The target is pyruvate carboxylase subunit B from Archaeoglobales, possibly a single domain of it.

Target sequence: MKLKDEIIKALEDFFRSAKDYRRVQWELDNIIYPYIGNYIANGYLTKEEGKEIFEFCEKKLKELKNQGVQPSSS

Starting binder: SPFLKRIKPIVKMMLMIIKKTSKSPEEAEKRAKSALEDLFEKIKENFGLSEEEVKELKELLDKMLKEFLEEISQ

The two are predicted to dock like this:
Amino acid sequence: MKLKDEIIKALEDFFRSAKDYRRVQWELDNIIYPYIGNYIANGYLTKEEGKEIFEFCEKKLKELKNQGVQPSSS
Amino acid sequence: SPFLKRIKPIVKMMLMIIKKTSKSPEEAEKRAKSALEDLFEKIKENFGLSEEEVKELKELLDKMLKEFLEEISQ
């Protein structure tokens, strides 16, 4: 299993308990994203792999932001 | 504690990456100690933790570090 895949799997666990959009945004901006950036810079991840991880995180963050708004369409 | 529930997946991910990307157990130990110290200080600076929460956070990080060091020595 590639390192990128293991990171995404760990991030799924991280997002599973997420409830507060601003708290999660802080955790991403101040902890997770800097470490992913460092891993790219050190060659542990390719730029494409890092982009995939960032996109996964932004998708999950957007889903969390939208949880407070119930869609009314059927 | 709900706060520690948020931190534990982050620490697990950081330690997993350190294990996979370190050249030696000595490098892994050095990186893990530094990363968890930085995380501890960053959390204390950015969240209004009670004295009990600070103690619980320190105990969690020390326990996870000890378990990690035992793992990489095998």

All structures here, and all verdicts on whether a swap strengthens, weakens or maintains binding, come from computation rather than measurement.

Trial 1 makes three swaps in the starting binder: M16→K, R31→L and A35→W. The calculation strongly disfavors the set. On the binder's first helix, M16 lies against target L3, E6 and I7, whereas lysine only grazes E6. On the second helix, position 31 gives up a faint contact with target Y44, and W35 gains packing and hydrogen bonds with target Y35. Placing a charge beside a partly nonpolar patch may be costly, but the three effects cannot be separated. The starting binder remains the current lead.

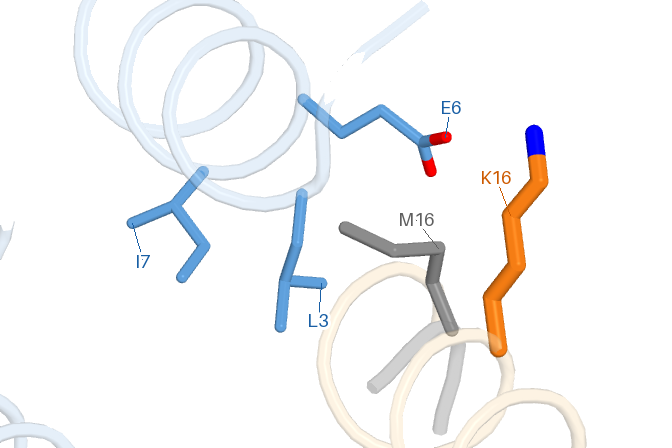
M16→K beside target L3, E6 and I7, with the old side chain in gray, the new one in orange and target residues in blue. The close-ups each come from a single predicted structure, whose polar contacts are dashed; the description keeps to bonds found in a majority of the models.

Trial 2, R6→V on the first helix, is predicted to impair binding greatly. Arginine rests against target F14, S17, A18 and R23, hydrogen-bonds to S17 and the F14 backbone, and forms a salt bridge with E27. With valine, the binder cannot be placed on the target with confidence, so there are no new contacts to read. A short nonpolar side chain presumably cannot replace that polar network.

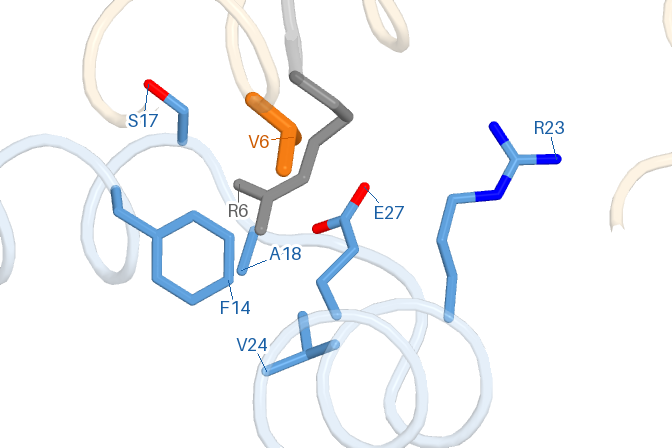
R6→V near target F14, S17, A18, R23 and E27.

Trial 3 brings N46→H to the second helix, and the calculation favors it. Asparagine already sits against target W26; histidine keeps that contact and adds a hydrogen bond to it. A ring with polar nitrogens probably suits this spot because it offers tryptophan both a flat surface and a bonding partner. H46 joins the current lead.

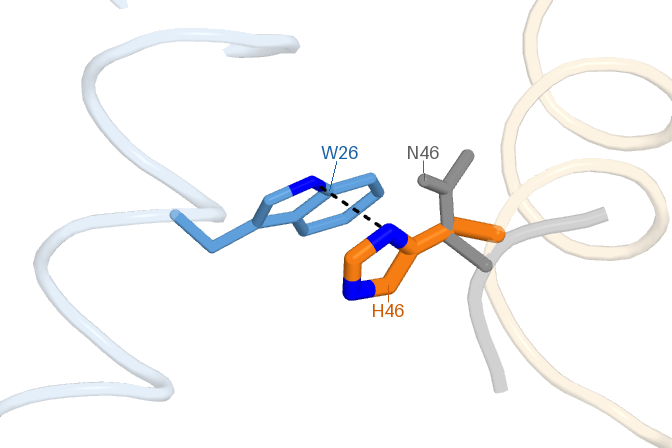
N46→H next to target W26.

In trial 4, the neighboring swap F47→Y is predicted to improve binding. Either ring touches target R23 and W26, but tyrosine also hydrogen-bonds to target E27. The likely benefit is a new polar link from the hydroxyl with the aromatic packing preserved. Farther away, binder M14 and I17 gain contacts with target Y35, and binder T21 with target Y39. Y47 is carried forward.

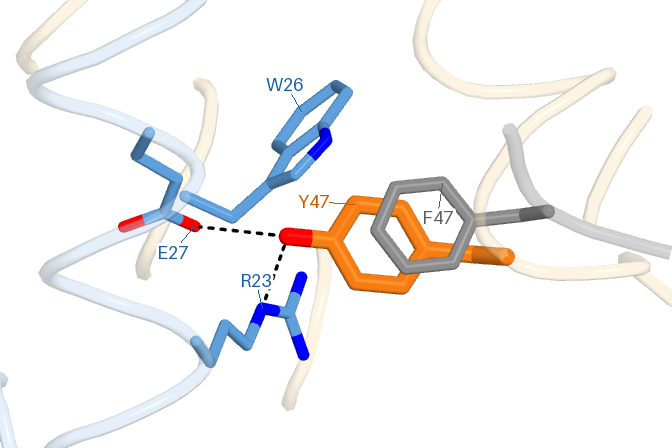
F47→Y with target R23, W26 and E27.

Trial 5 combines F3→T, R6→Q and K20→R along the first helix. Together they are favored by the calculation. Threonine hydrogen-bonds to target R23, which phenylalanine only brushes. Glutamine gives up arginine's links to target F14 and S17, stays against A18, and meets E27 with a hydrogen bond in place of the salt bridge. At binder position 20, arginine keeps lysine's contact with target L3 and salt bridge with E6, and adds a hydrogen bond to the M1 backbone. No single swap can take the credit, and all three enter the current lead.

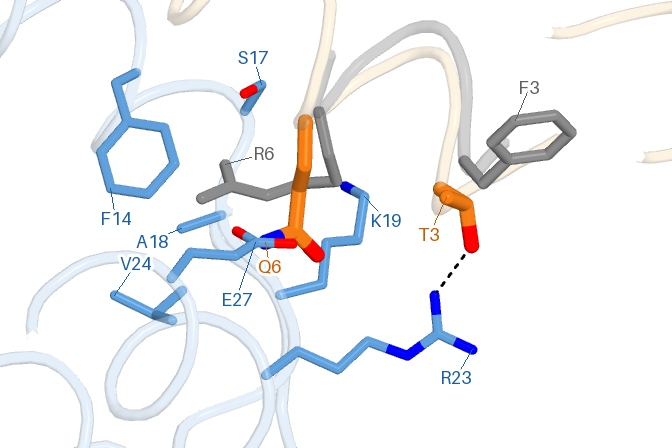
R6→Q and F3→T among target F14, S17, A18, R23 and E27.

Trial 6 tests M16→I, which is predicted to impair binding. In the current lead, methionine touches target E6 and I7, while isoleucine reaches only E6. Both side chains are nonpolar, so length and flexibility seem to matter here. The long but charged lysine of trial 1 also loses target I7, suggesting that reach and nonpolar character are needed together.

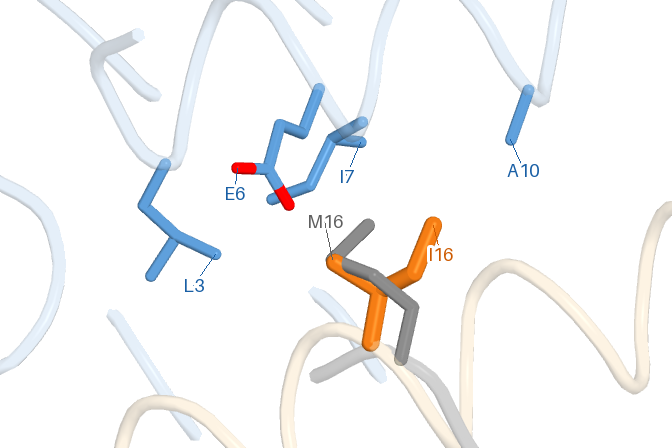
M16→I facing target L3, E6, I7 and A10.

Trial 7 introduces P9→K, M13→L and R31→K, and predicted binding is essentially unchanged. K9 retains proline's contacts with target D13 and F14, adding a salt bridge with D13 and hydrogen bonds to its backbone and to S17. L13 keeps target A10 and L11 but exchanges I32 and I36 for I7. K31 loses arginine's hydrogen bond to target Y39 and merely skims Y44. Gains and losses may cancel, or each may be small. None of the swaps is kept.

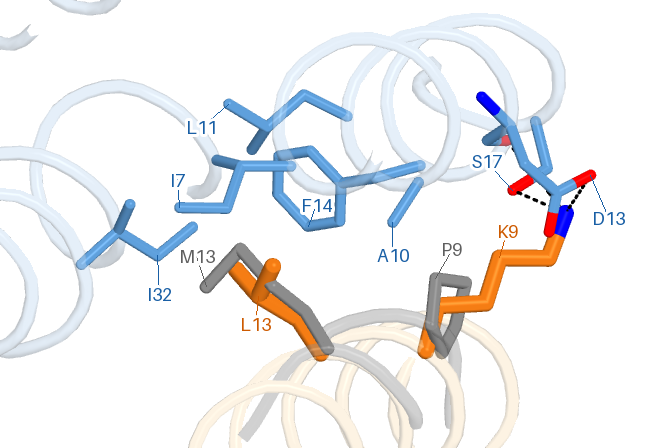
M13→L and P9→K with target I7, A10, L11, D13, F14, S17 and I32.

Trial 8 makes the swap R20→I, and the calculation disfavors it. Isoleucine still leans on target L3, but its side chain can form neither the salt bridge with E6 nor the hydrogen bond to the M1 backbone. Binder M14 and I17 also lose contacts with target Y35. Since lysine and arginine both pair with target E6, a long, positively charged side chain appears to suit this site.

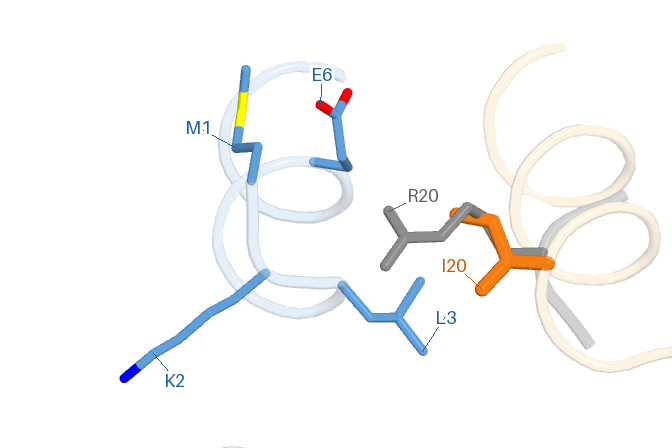
R20→I beside target M1, K2, L3 and E6.

Trial 9 takes P9→K alone, with no appreciable change in predicted binding. As before, lysine keeps proline's packing and adds polar links to target D13 and S17. Meanwhile binder Q6 trades target E27 for F14, binder M13 loses target I36, and binder M14 loses its backbone hydrogen bond to target Y35. These shifts may offset the gain, and a salt bridge must also repay the cost of taking water from its charges. Proline stays.

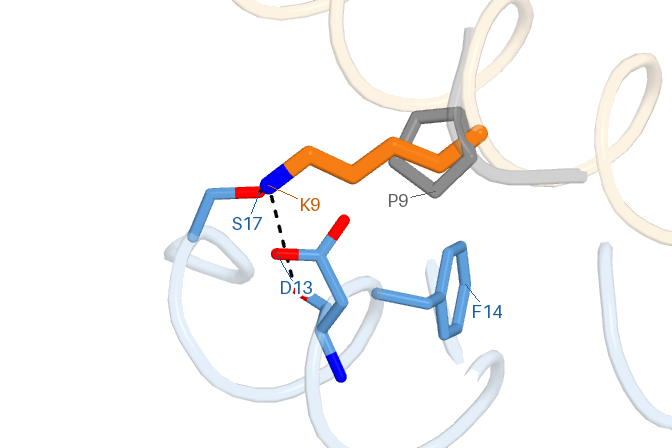
P9→K near target D13, F14 and S17.

For trial 10 the swap is M13→D, predicted to impair binding severely. Methionine nestles among target A10, L11, I32 and I36, all nonpolar. Aspartate touches target I7 and A10 and hydrogen-bonds to Y35, but leaves L11, I32 and I36 behind. Binder T21 also loses contacts with target Y39 and Y44. The new hydrogen bond probably cannot pay for lost packing and a charge in a hydrophobic patch.

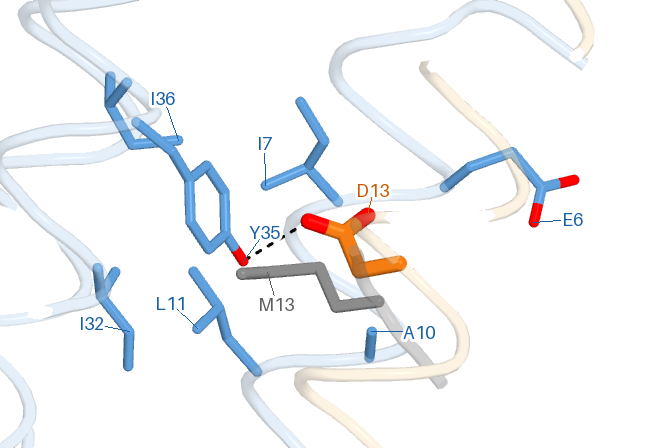
M13→D amid target I7, A10, L11, I32, Y35 and I36.

Trial 11, T3→V, is about neutral in the calculation. Valine has nearly the shape of threonine but lacks its hydroxyl, and the hydrogen bond to target R23 fades to a light touch. Either that bond contributes little, or a new contact between binder Q6 and target R23 compensates. The current lead keeps T3.

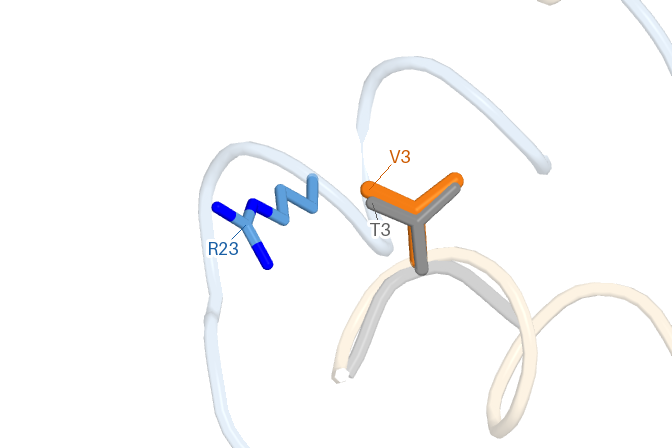
T3→V next to target R23.

Trial 12 groups Q6→W, H46→V and Y47→D, a combination the calculation heavily disfavors. Tryptophan still hydrogen-bonds to target E27 and lies against F14 and E27 instead of A18. Valine touches target W26 without histidine's hydrogen bond. Aspartate holds no lasting contact where tyrosine engages target R23 and E27. The second-helix swaps remove features favored in trials 3 and 4, which plausibly contributes, although each swap's share is unknown.

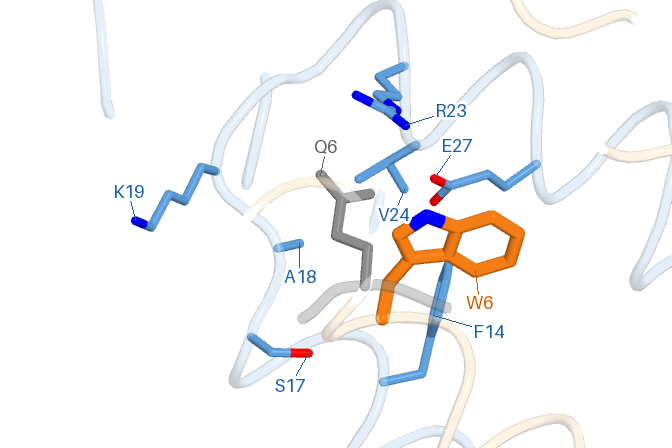
Q6→W among target F14, S17, A18, R23 and E27.

Trial 13 tries K5→N on the first helix and leaves predicted binding much as it is. A backbone hydrogen bond with target S17 gives way to a marginal contact, which suggests that this position carries little of the interface. K5 is retained.

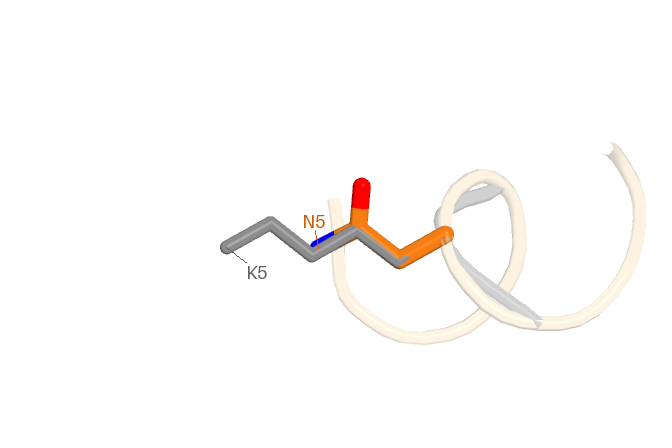
K5→N, with no target residue near enough to be drawn.

In trial 14, K42→L on the second helix is neither favored nor disfavored. Lysine hydrogen-bonds to the backbone of target N30, whereas leucine settles against target W26 and I31. Nonpolar packing seems to replace the polar link at roughly equal value, and the swap is not adopted.

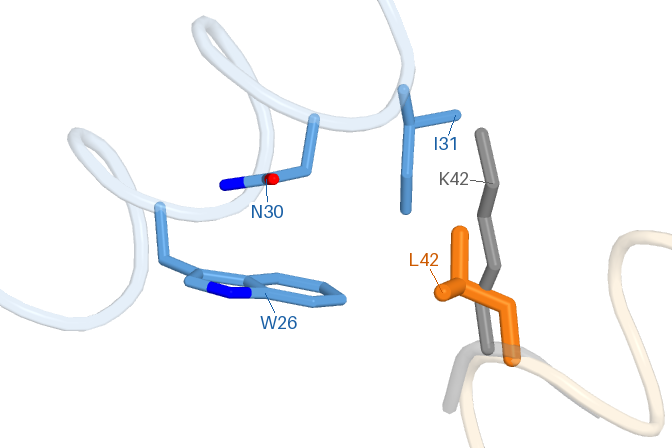
K42→L with target W26, N30 and I31.

Trial 15 examines Q6→F, which is predicted to impair binding. The ring lies against target F14 and E27, but gives up glutamine's contact with A18 and hydrogen bond to E27. Binder I10 also loses target E27, and binder M13 loses target I32. Taken with the valine and tryptophan variants, this suggests that position 6 prefers a flexible polar side chain to a nonpolar or bulky aromatic one.

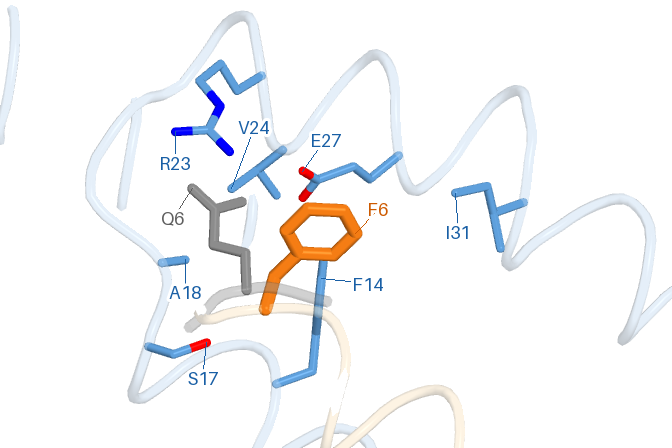
Q6→F near target F14, A18, R23, E27 and I31.

Trial 16 shortens a first-helix side chain with I17→V, and predicted binding holds about steady. Valine keeps isoleucine's contacts with target I7 and Y39 but loses Y35. Binder M13 exchanges target I32 and I36 for I7, while binder M16 gains target L3 and binder R31 hydrogen-bonds to target Y44. The surrounding residues appear able to absorb the missing methyl group. I17 stays.

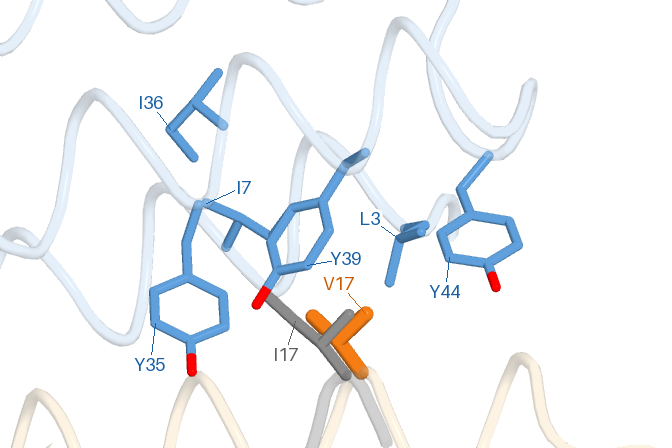
I17→V beside target I7, Y35, Y39 and Y44.

The best design overall comes from trial 5 and carries F3→T, R6→Q, K20→R, N46→H and F47→Y. The calculation favors it by a large margin over the starting binder, and its interface is predicted with confidence.

Final binder: SPTLKQIKPIVKMMLMIIKRTSKSPEEAEKRAKSALEDLFEKIKEHYGLSEEEVKELKELLDKMLKEFLEEISQ

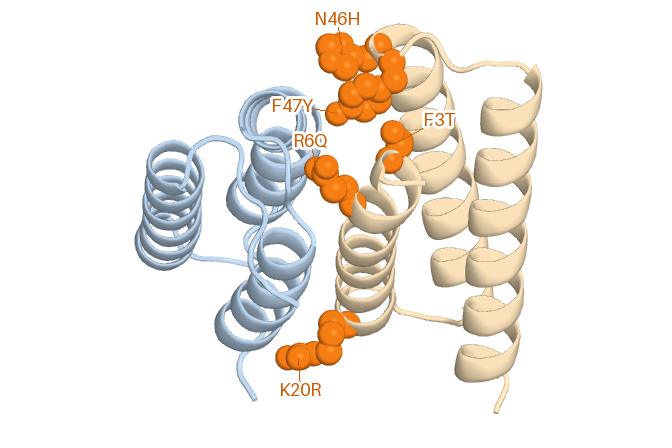
The whole final complex, with the target in pale blue, the binder in pale orange and side chains that differ from the start as orange spheres.

The predictions favor a binder whose first helix presents a nonpolar stripe, I10, M13, M14, M16 and I17, to the target surface around I7, L11, F14, I32 and Y35. Methionine suits binder positions 13 and 16. Leucine at 13 is tolerated, at least alongside other swaps, and valine is tolerated at 17. Polar side chains flank the stripe: a flexible hydrogen-bond donor at 6 for target E27, and a long positive residue at 20 for target E6.

On the second helix, the predictions favor rings that can also hydrogen-bond, with histidine at 46 against target W26 and tyrosine at 47 against target R23 and E27. Binder positions 3, 5, 9 and 42 accept the single swaps tried with little predicted effect. The changes to avoid are aspartate at 13, a shorter branched residue at 16, and a purely nonpolar side chain at 6 or 20.